# A minibinder for an ArsR-type helix-turn-helix protein

The target was an HTH arsR-type domain-containing protein from Micromonosporaceae.

Target sequence: MAGQTFLEADSVAAAALLGAIASPVRWRLLAFLADGATRCVCELQPVAAVPTGLLSYHLRVLREAGLVRATRRGTRVYYTIVADLPEQLHRALPAPGYACADPSVDEAVTR

Starting binder: GPAILTEEEFAEYGKIFDETEDKSREEKEEAFRETYEKILEETGSEAAAEAFEENFEDWLLITQ

Folding the sequences together gives this model.
């Protein structure tokens, strides 16, 4: 059944997305990048407030989750938010009432 | 999950980043190779060792 496979894929993607943002360091980095500006690592380091080894780890987690993009320009690396994060989060969470286009079918769905 | 090493595992193995930050590129690479082999031995995971290598390469770029 396509619905079973679809639900399993959605849960894997949702868990990966939520895991990528489930860090105070990564949250601060994403919030700083949320205006869509391209930032150099030098601007990100004070926001993350961790040693450069851990900074590279966190930036890689965000990049591999598809939330940021890295671009090398000359000797510097720059990061830009890529994801429409509010929309991705909205899709990843269970949506009360979406299955209730007909109120008689799934009216009792709660959070 | 894309994070093959957890943050805690990376903080432990990644101590070499702090310890070698002021060393030559060659010294950083020697410490990296030792840690790479340690990851292979302790975890049995080539994927974990390769993830560590990719983070080391990223770290080299951001610290130059």
């Amino acid at each position: 059944m396509a619905g079973q496979t679809f639900l399993e894929a959605d849960s894997v993607a949702a868990a990966a997305l939520l895991g990528a943002i489930a860090s105070p360091v990564r949250w601060r980095l994403l919030a700083f990048l949320a205006d869509g500006a391209t930032r150099c690592v030098c601007e990100l380091q004070p926001v993350a407030a961790v040693p450069t080894g851990l900074l590279s780890y966190h930036l890689r987690v965000l990049r591999e989750a598809g939330l940021v993009r890295a671009t090398r320009r000359g000797t510097r690396v720059y990061y830009t938010i890529v994801a429409d994060l509010p929309e991705q989060l909205h899709r990843a969470l269970p949506a009360p009432g979406y299955a209730c286009a007909d109120p008689s079918v799934d009216e009792a769905v709660t959070r | 999950g894309p994070a093959i090493l957890t943050e805690e595992e990376f903080a432990e193995y990644g101590k070499i980043f702090d310890e070698t930050e002021d060393k030559s590129r060659e010294e950083k690479e020697e410490a990296f190779r030792e840690t790479y082999e340690k990851i292979l031995e302790e975890t049995g995971s080539e994927a974990a060792a390769e993830a560590f290598e990719e983070n080391f390469e990223d770290w080299l770029l951001i610290t130059q």

All structures and outcomes described here were computed, and no binding was measured.

## The binder's third helix and its neighbours

The first candidate, p.Ile62Met, left predicted affinity essentially unchanged, and the starting design remained the current lead. On the binder's third helix, Ile62 lay against target Val41, Leu55 and Ser56. Methionine, similarly hydrophobic but more flexible, reached the same residues.

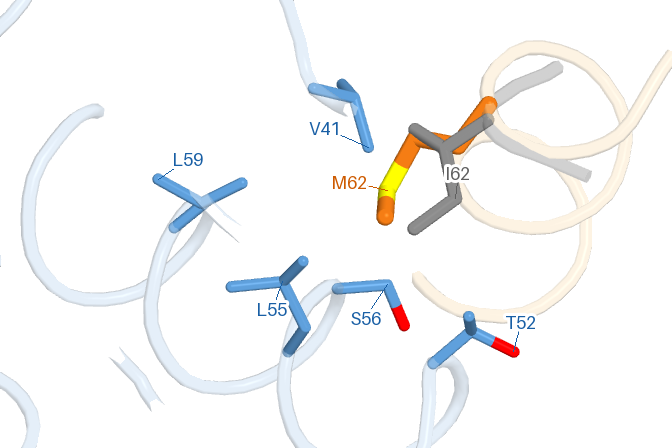
The p.Ile62Met substitution near target Val41, Leu55 and Ser56, with the old side chain gray, the new one orange and target residues blue. The close-ups each come from a single predicted structure, whose polar contacts are dashed; only those that persist from model to model count as bonds in the text.

With p.Ile62Val, the modelled interaction became far weaker. The binder could no longer be placed reliably, so there were no new contacts to inspect. Valine is one carbon smaller than isoleucine and may have been too short to fill the space beside target Val41 and Leu55.

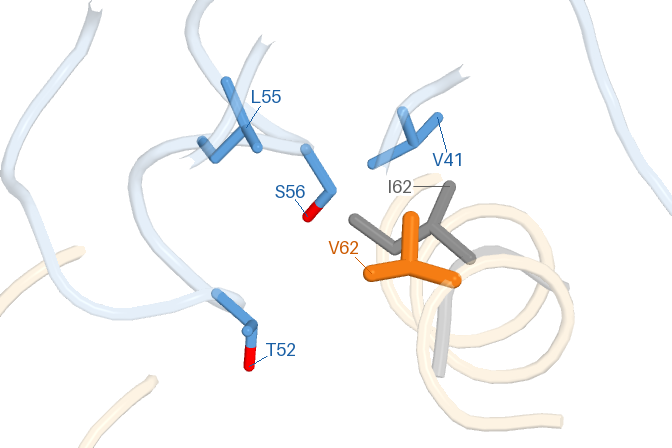
Binder p.Ile62Val with target Val41, Thr52, Leu55 and Ser56.

Combining p.Ala11Met with p.Asn55Asp lowered predicted affinity sharply. Met11, on the binder's first helix, kept alanine's contact with target Leu54. Binder residue 55 left target Tyr57 for a salt bridge with target Arg60, while binder Glu54 lost its own bridge to that arginine. The neighbouring acids may have competed, though neither substitution was tested alone.

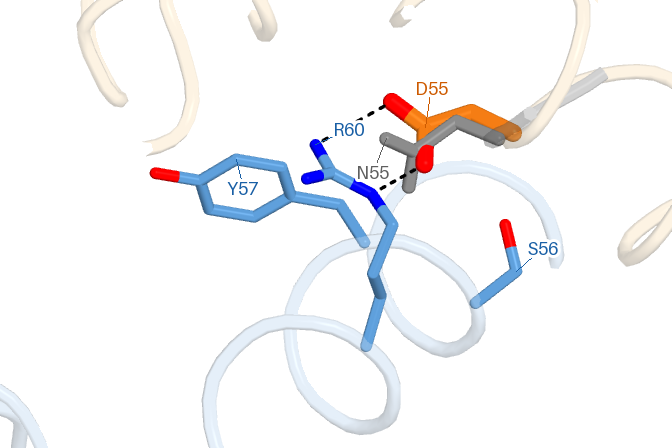
Binder p.Asn55Asp beside target Ser56, Tyr57 and Arg60.

The pair p.Phe10Gly and p.Asp58Tyr made the modelled interaction much weaker, leaving no dependable docking arrangement. Binder Phe10 had rested on target Tyr57, and binder Asp58 had formed salt bridges with target Arg60 and Arg63. Losing either the ring or the charge could account for the result.

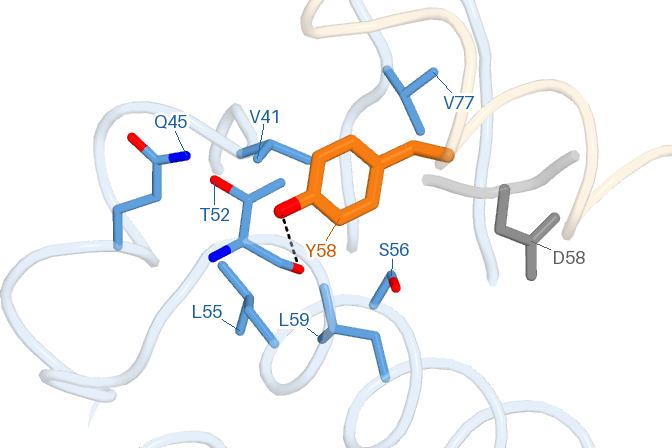
Binder p.Asp58Tyr with target residues including Val41, Ser56 and Leu59.

## The first helix and positions away from the target

Predicted affinity held steady with p.Ala3Trp and p.Phe17Leu, which were not carried forward. In the binder's opening loop, tryptophan only grazed target Tyr57, as alanine had. Leu17 gave up phenylalanine's contact with target Gly53, but binder Asp18 gained a hydrogen bond to that glycine's backbone, perhaps in compensation.

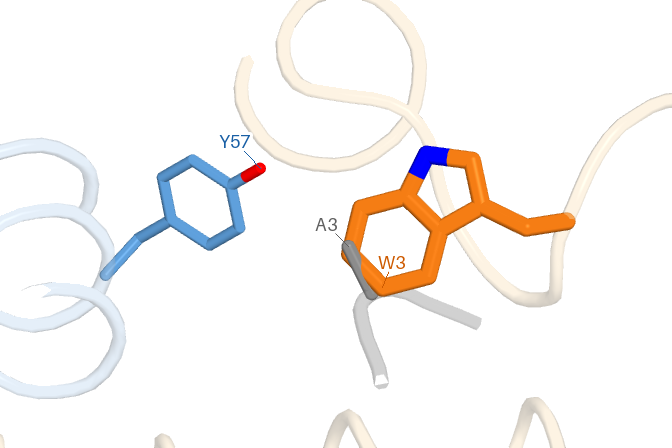
Binder p.Ala3Trp near target Tyr57, with the old binder laid onto the new pose.

The substitution p.Ala48Met strengthened the modelled interaction, and this candidate became the current lead. Neither side chain at this third-helix position made lasting contact with the target. Elsewhere, binder Phe10 gained contacts with target Gly53 and Leu54, while binder Glu7 lost a hydrogen bond to target His58. Methionine may have adjusted how the binder's helices sat together, but the contacts do not establish a cause.

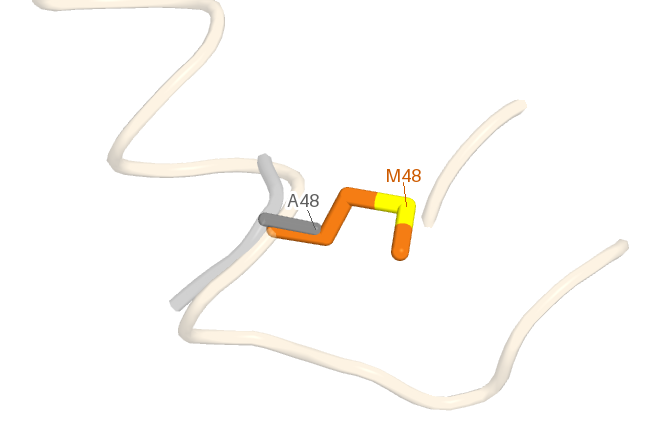
Binder p.Ala48Met, with no target residue close enough to be drawn.

For p.Phe32Met, predicted affinity stayed about level, and the current lead stood. This second-helix position did not engage the target before or after. Binder Asn55 gained a hydrogen bond to target Ser56 and binder Glu21 lost one to target Thr52, possibly an even trade.

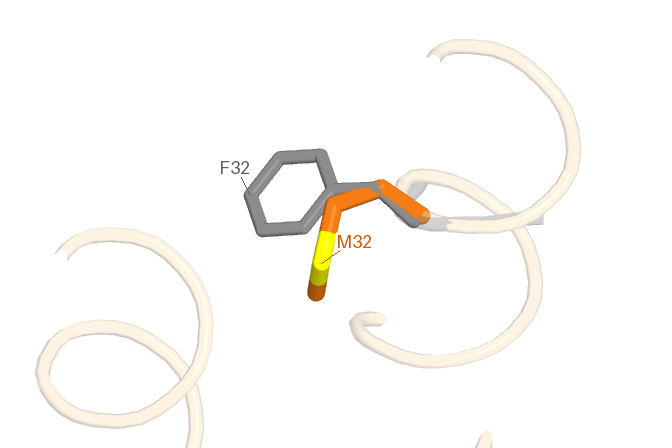
Binder p.Phe32Met, too far from the target for any of its residues to be drawn.

## Along the target helix from Thr52 to Glu64

Together, p.Phe17Lys and p.Asn55Val greatly weakened the modelled interaction, and the binder's position became uncertain. Phe17 had covered target Gly53, and Asn55 had met target Tyr57. A charge over the glycine, or a short branched side chain beside the tyrosine, could have been responsible.

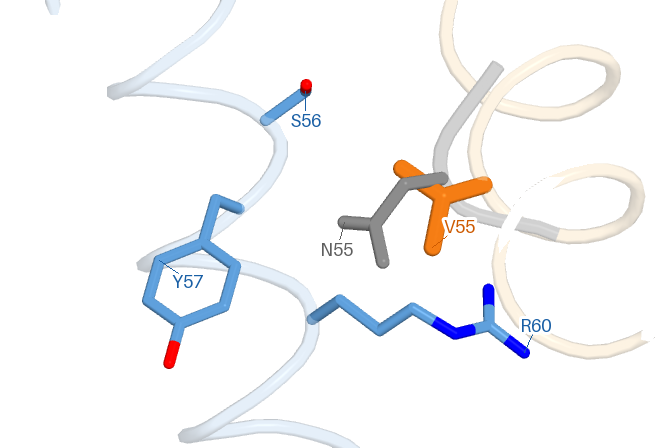
Binder p.Asn55Val near target Ser56, Tyr57 and Arg60, with the variant laid onto the earlier design's pose.

Predicted affinity fell with p.Leu61Trp and p.Ile62Phe. Binder Leu61 had only skimmed the target, whereas tryptophan pressed against the target's strand residues Arg72 and Val77. Phe62 kept target Val41 and Ser56 and added Leu55, Leu59 and Tyr79. However, binder Glu21 and Thr63 both lost contact with target Thr52, suggesting that the added bulk had shifted the binder.

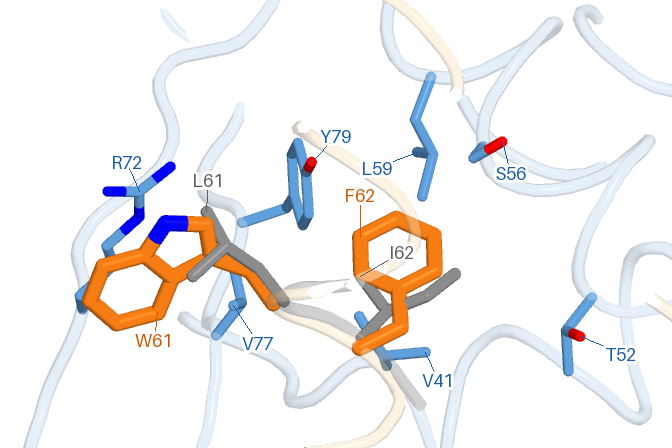
Binder p.Leu61Trp and p.Ile62Phe with target residues including Val41, Leu59, Arg72, Val77 and Tyr79.

On its own, p.Asn55Lys brought a steep drop in predicted affinity. Asparagine had sat against target Tyr57, but with lysine no trustworthy complex emerged. A positive charge at this position, close to target Arg60, was plausibly both repelled and difficult to bury.

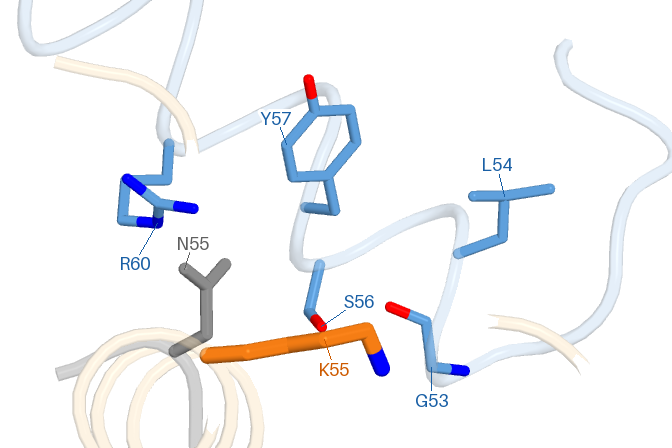
Binder p.Asn55Lys with target residues including Ser56, Tyr57 and Arg60.

The modelled interaction grew stronger with p.Asn55Ile and p.Ile62Met, and both joined Met48 in the current lead. Where asparagine had met only target Tyr57, Ile55 nestled against target Ser56, Tyr57 and Arg60. The backbones of binder Ile55 and Trp59 gained hydrogen bonds to Ser56, and Met62 extended to target Leu59.

Isoleucine probably suited the tyrosine ring and the arginine's aliphatic stem, with more reach than valine. The earlier neutral result for Met62 pointed toward Ile55, but it came from a different background, so the credit remained shared.

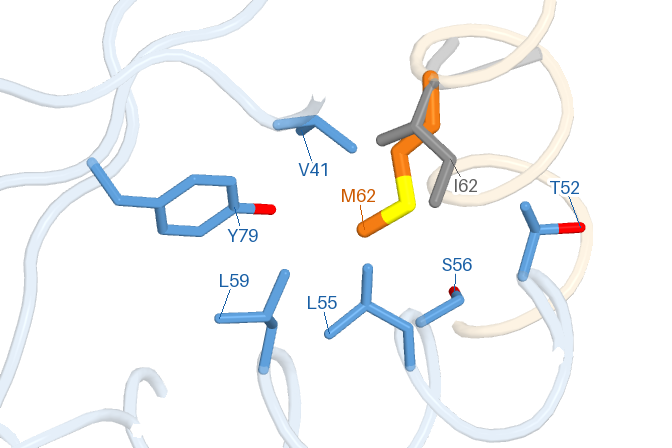
Binder p.Ile62Met with target residues including Val41, Ser56 and Leu59.

A candidate carrying p.Glu54Tyr and p.Leu61Tyr showed little change in predicted affinity and was set aside. Binder Tyr54 still lay against target Arg60, losing glutamate's salt bridge but also its unfavourable closeness to target Glu64. Binder Tyr61 reached target Arg72 and Val77 and hydrogen-bonded to the backbone of target Gly74. Gains and losses may have cancelled.

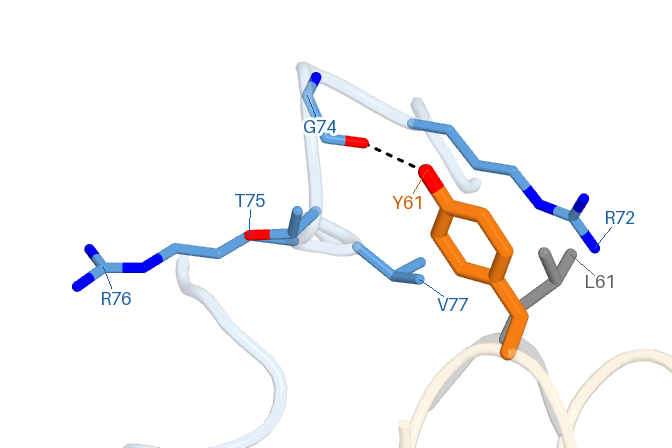
Binder p.Leu61Tyr beside target Arg72, Gly74 and Val77.

## Around target Gly53 and Tyr57

With p.Phe17Val, predicted affinity was much lower. The binder's first helix lost this contact with target Gly53, while its third lost both backbone hydrogen bonds to target Ser56 and the contact between binder Thr63 and target Thr52. Leucine had also let go of Gly53 without an evident penalty, albeit in a paired candidate. Valine's smaller size and poorer fit to a helix may therefore have unsettled the binder more widely.

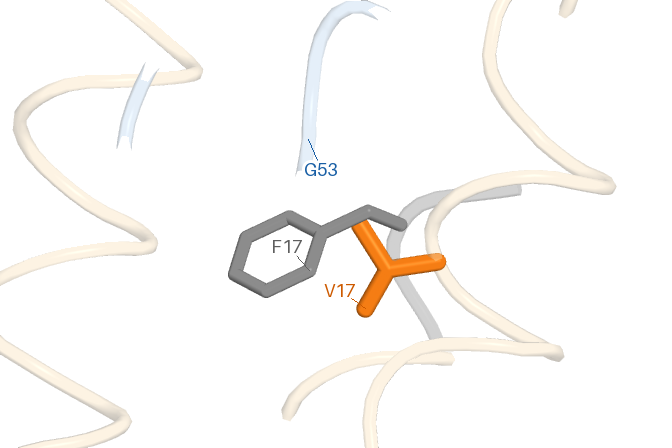
Binder p.Phe17Val and target Gly53.

One helical turn earlier, p.Gly14Val weakened the modelled interaction severely. Glycine had made no persistent target contact, while valine touched target Gly53. Binder Trp59 lost its backbone hydrogen bond to target Ser56, and binder Pro2 left target Glu64. The new side chain probably acted as a wedge between closely spaced surfaces.

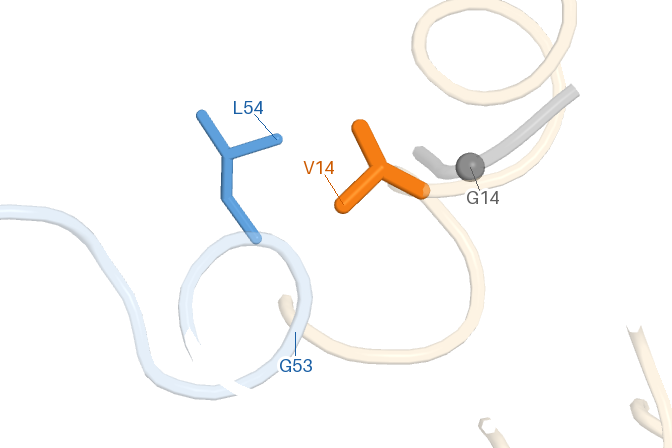
Binder p.Gly14Val facing target Gly53 and Leu54.

The modelled interaction was about as strong with p.Thr6Ser, and the current lead was retained. Both side chains at this binder loop position merely brushed target Tyr57, so threonine's methyl group apparently contributed little.

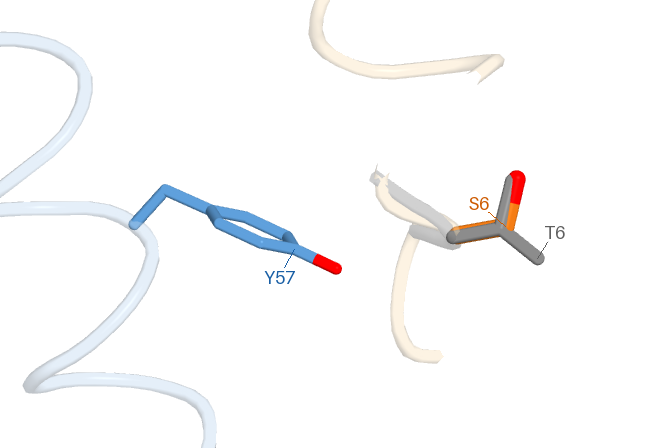
Binder p.Thr6Ser near target Tyr57.

## The third helix from Thr52 to the target's strands and Glu64

Predicted affinity dropped heavily with p.Trp59Asn. Binder Trp59 had covered target Thr52 and Ser56 while hydrogen-bonding to both. Asparagine still hydrogen-bonded to Ser56 and the Thr52 backbone but lost the packing, and neighbouring binder Ile55 and Thr63 lost contacts too. Polar bonds seemingly could not replace the broad indole surface.

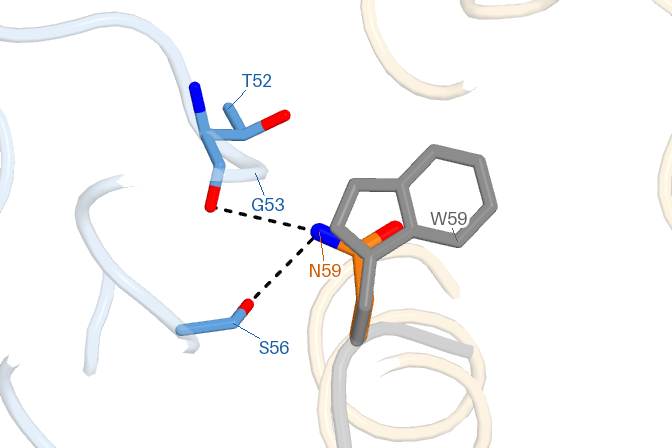
Binder p.Trp59Asn with target Thr52, Gly53 and Ser56.

Pairing p.Thr6Trp with p.Leu61His left the modelled interaction far weaker. Binder Trp6 stayed marginal to target Tyr57, while binder His61 gained packing and a hydrogen bond with target Arg72. The binder's opening loop rearranged, with Leu5 losing its backbone hydrogen bond to target Tyr57 and Ala3 gaining one. These contacts did not clearly explain so large a loss.

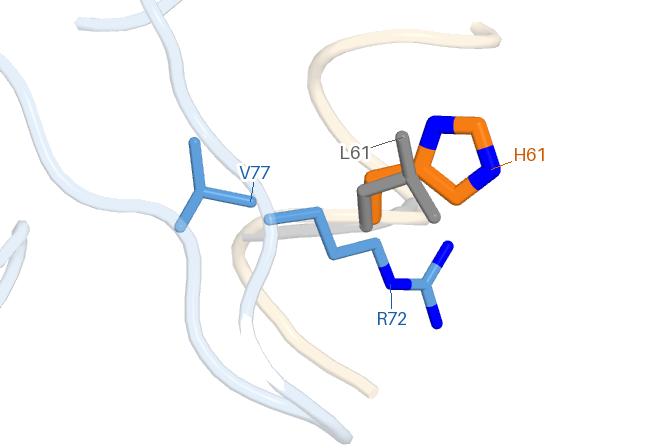
Binder p.Leu61His beside target Arg72 and Val77.

The charge reversal p.Glu54Lys raised predicted affinity, making this candidate the current lead. Binder Glu54 had formed a salt bridge with target Arg60 while sitting near the like charge of target Glu64. Lysine bridged to Glu64 instead and still lay along Arg60, despite their shared charge. The exchange may have paid because binder Asp58 already supplied Arg60 with an acidic partner.

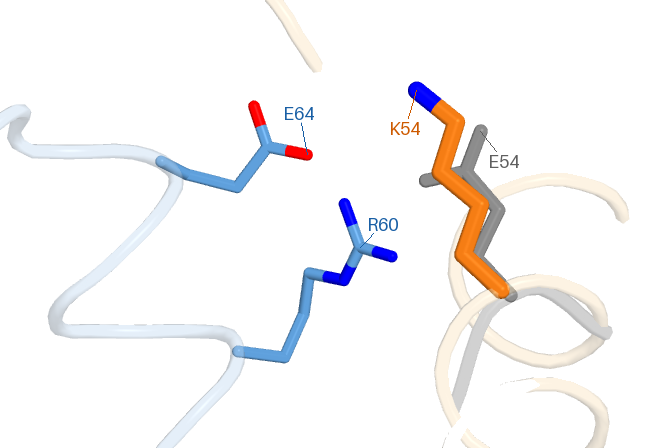
Binder p.Glu54Lys with target Arg60 and Glu64.

## What the predictions favour

The best design carried p.Ala48Met, p.Glu54Lys, p.Asn55Ile and p.Ile62Met. Its predicted affinity was far higher than that of the starting binder, and its interface was modelled with confidence.

Final binder: GPAILTEEEFAEYGKIFDETEDKSREEKEEAFRETYEKILEETGSEAMAEAFEKIFEDWLLMTQ

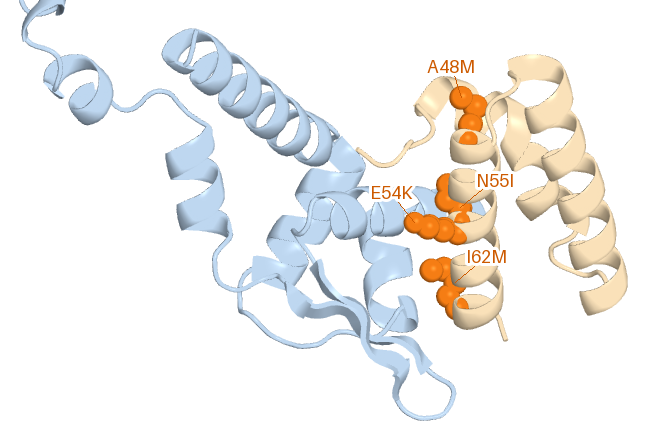
The whole final complex, with the target pale blue, the binder pale orange and the side chains that differ from the start as orange spheres.

The predictions favoured a binder that covered the target helix from Thr52 to Glu64. On the binder's third helix, that meant Ile55 against target Ser56, Tyr57 and Arg60, the large ring of Trp59 over target Thr52 and Ser56, and methionine or isoleucine at position 62 beside target Val41. Charges were best placed with binder Lys54 toward target Glu64 and binder Asp58 toward target Arg60 and Arg63, although Asp58 was never changed alone.

On the first helix, the favoured arrangement kept Phe10 against target Gly53, Leu54 and Tyr57, glycine at position 14, and a sizeable hydrophobic residue at 17. The backbones of binder Leu5 and Glu7 hydrogen-bonded to target Tyr57, and binder Met48 appeared to help indirectly.

The predictions argued against valine at binder positions 14, 17 and 62, lysine at 55, and asparagine at 59. Aromatic rings at position 61, tried only in pairs, added contacts with the target's strands without ever raising predicted affinity, so extra contacts alone were a poor guide to a better design.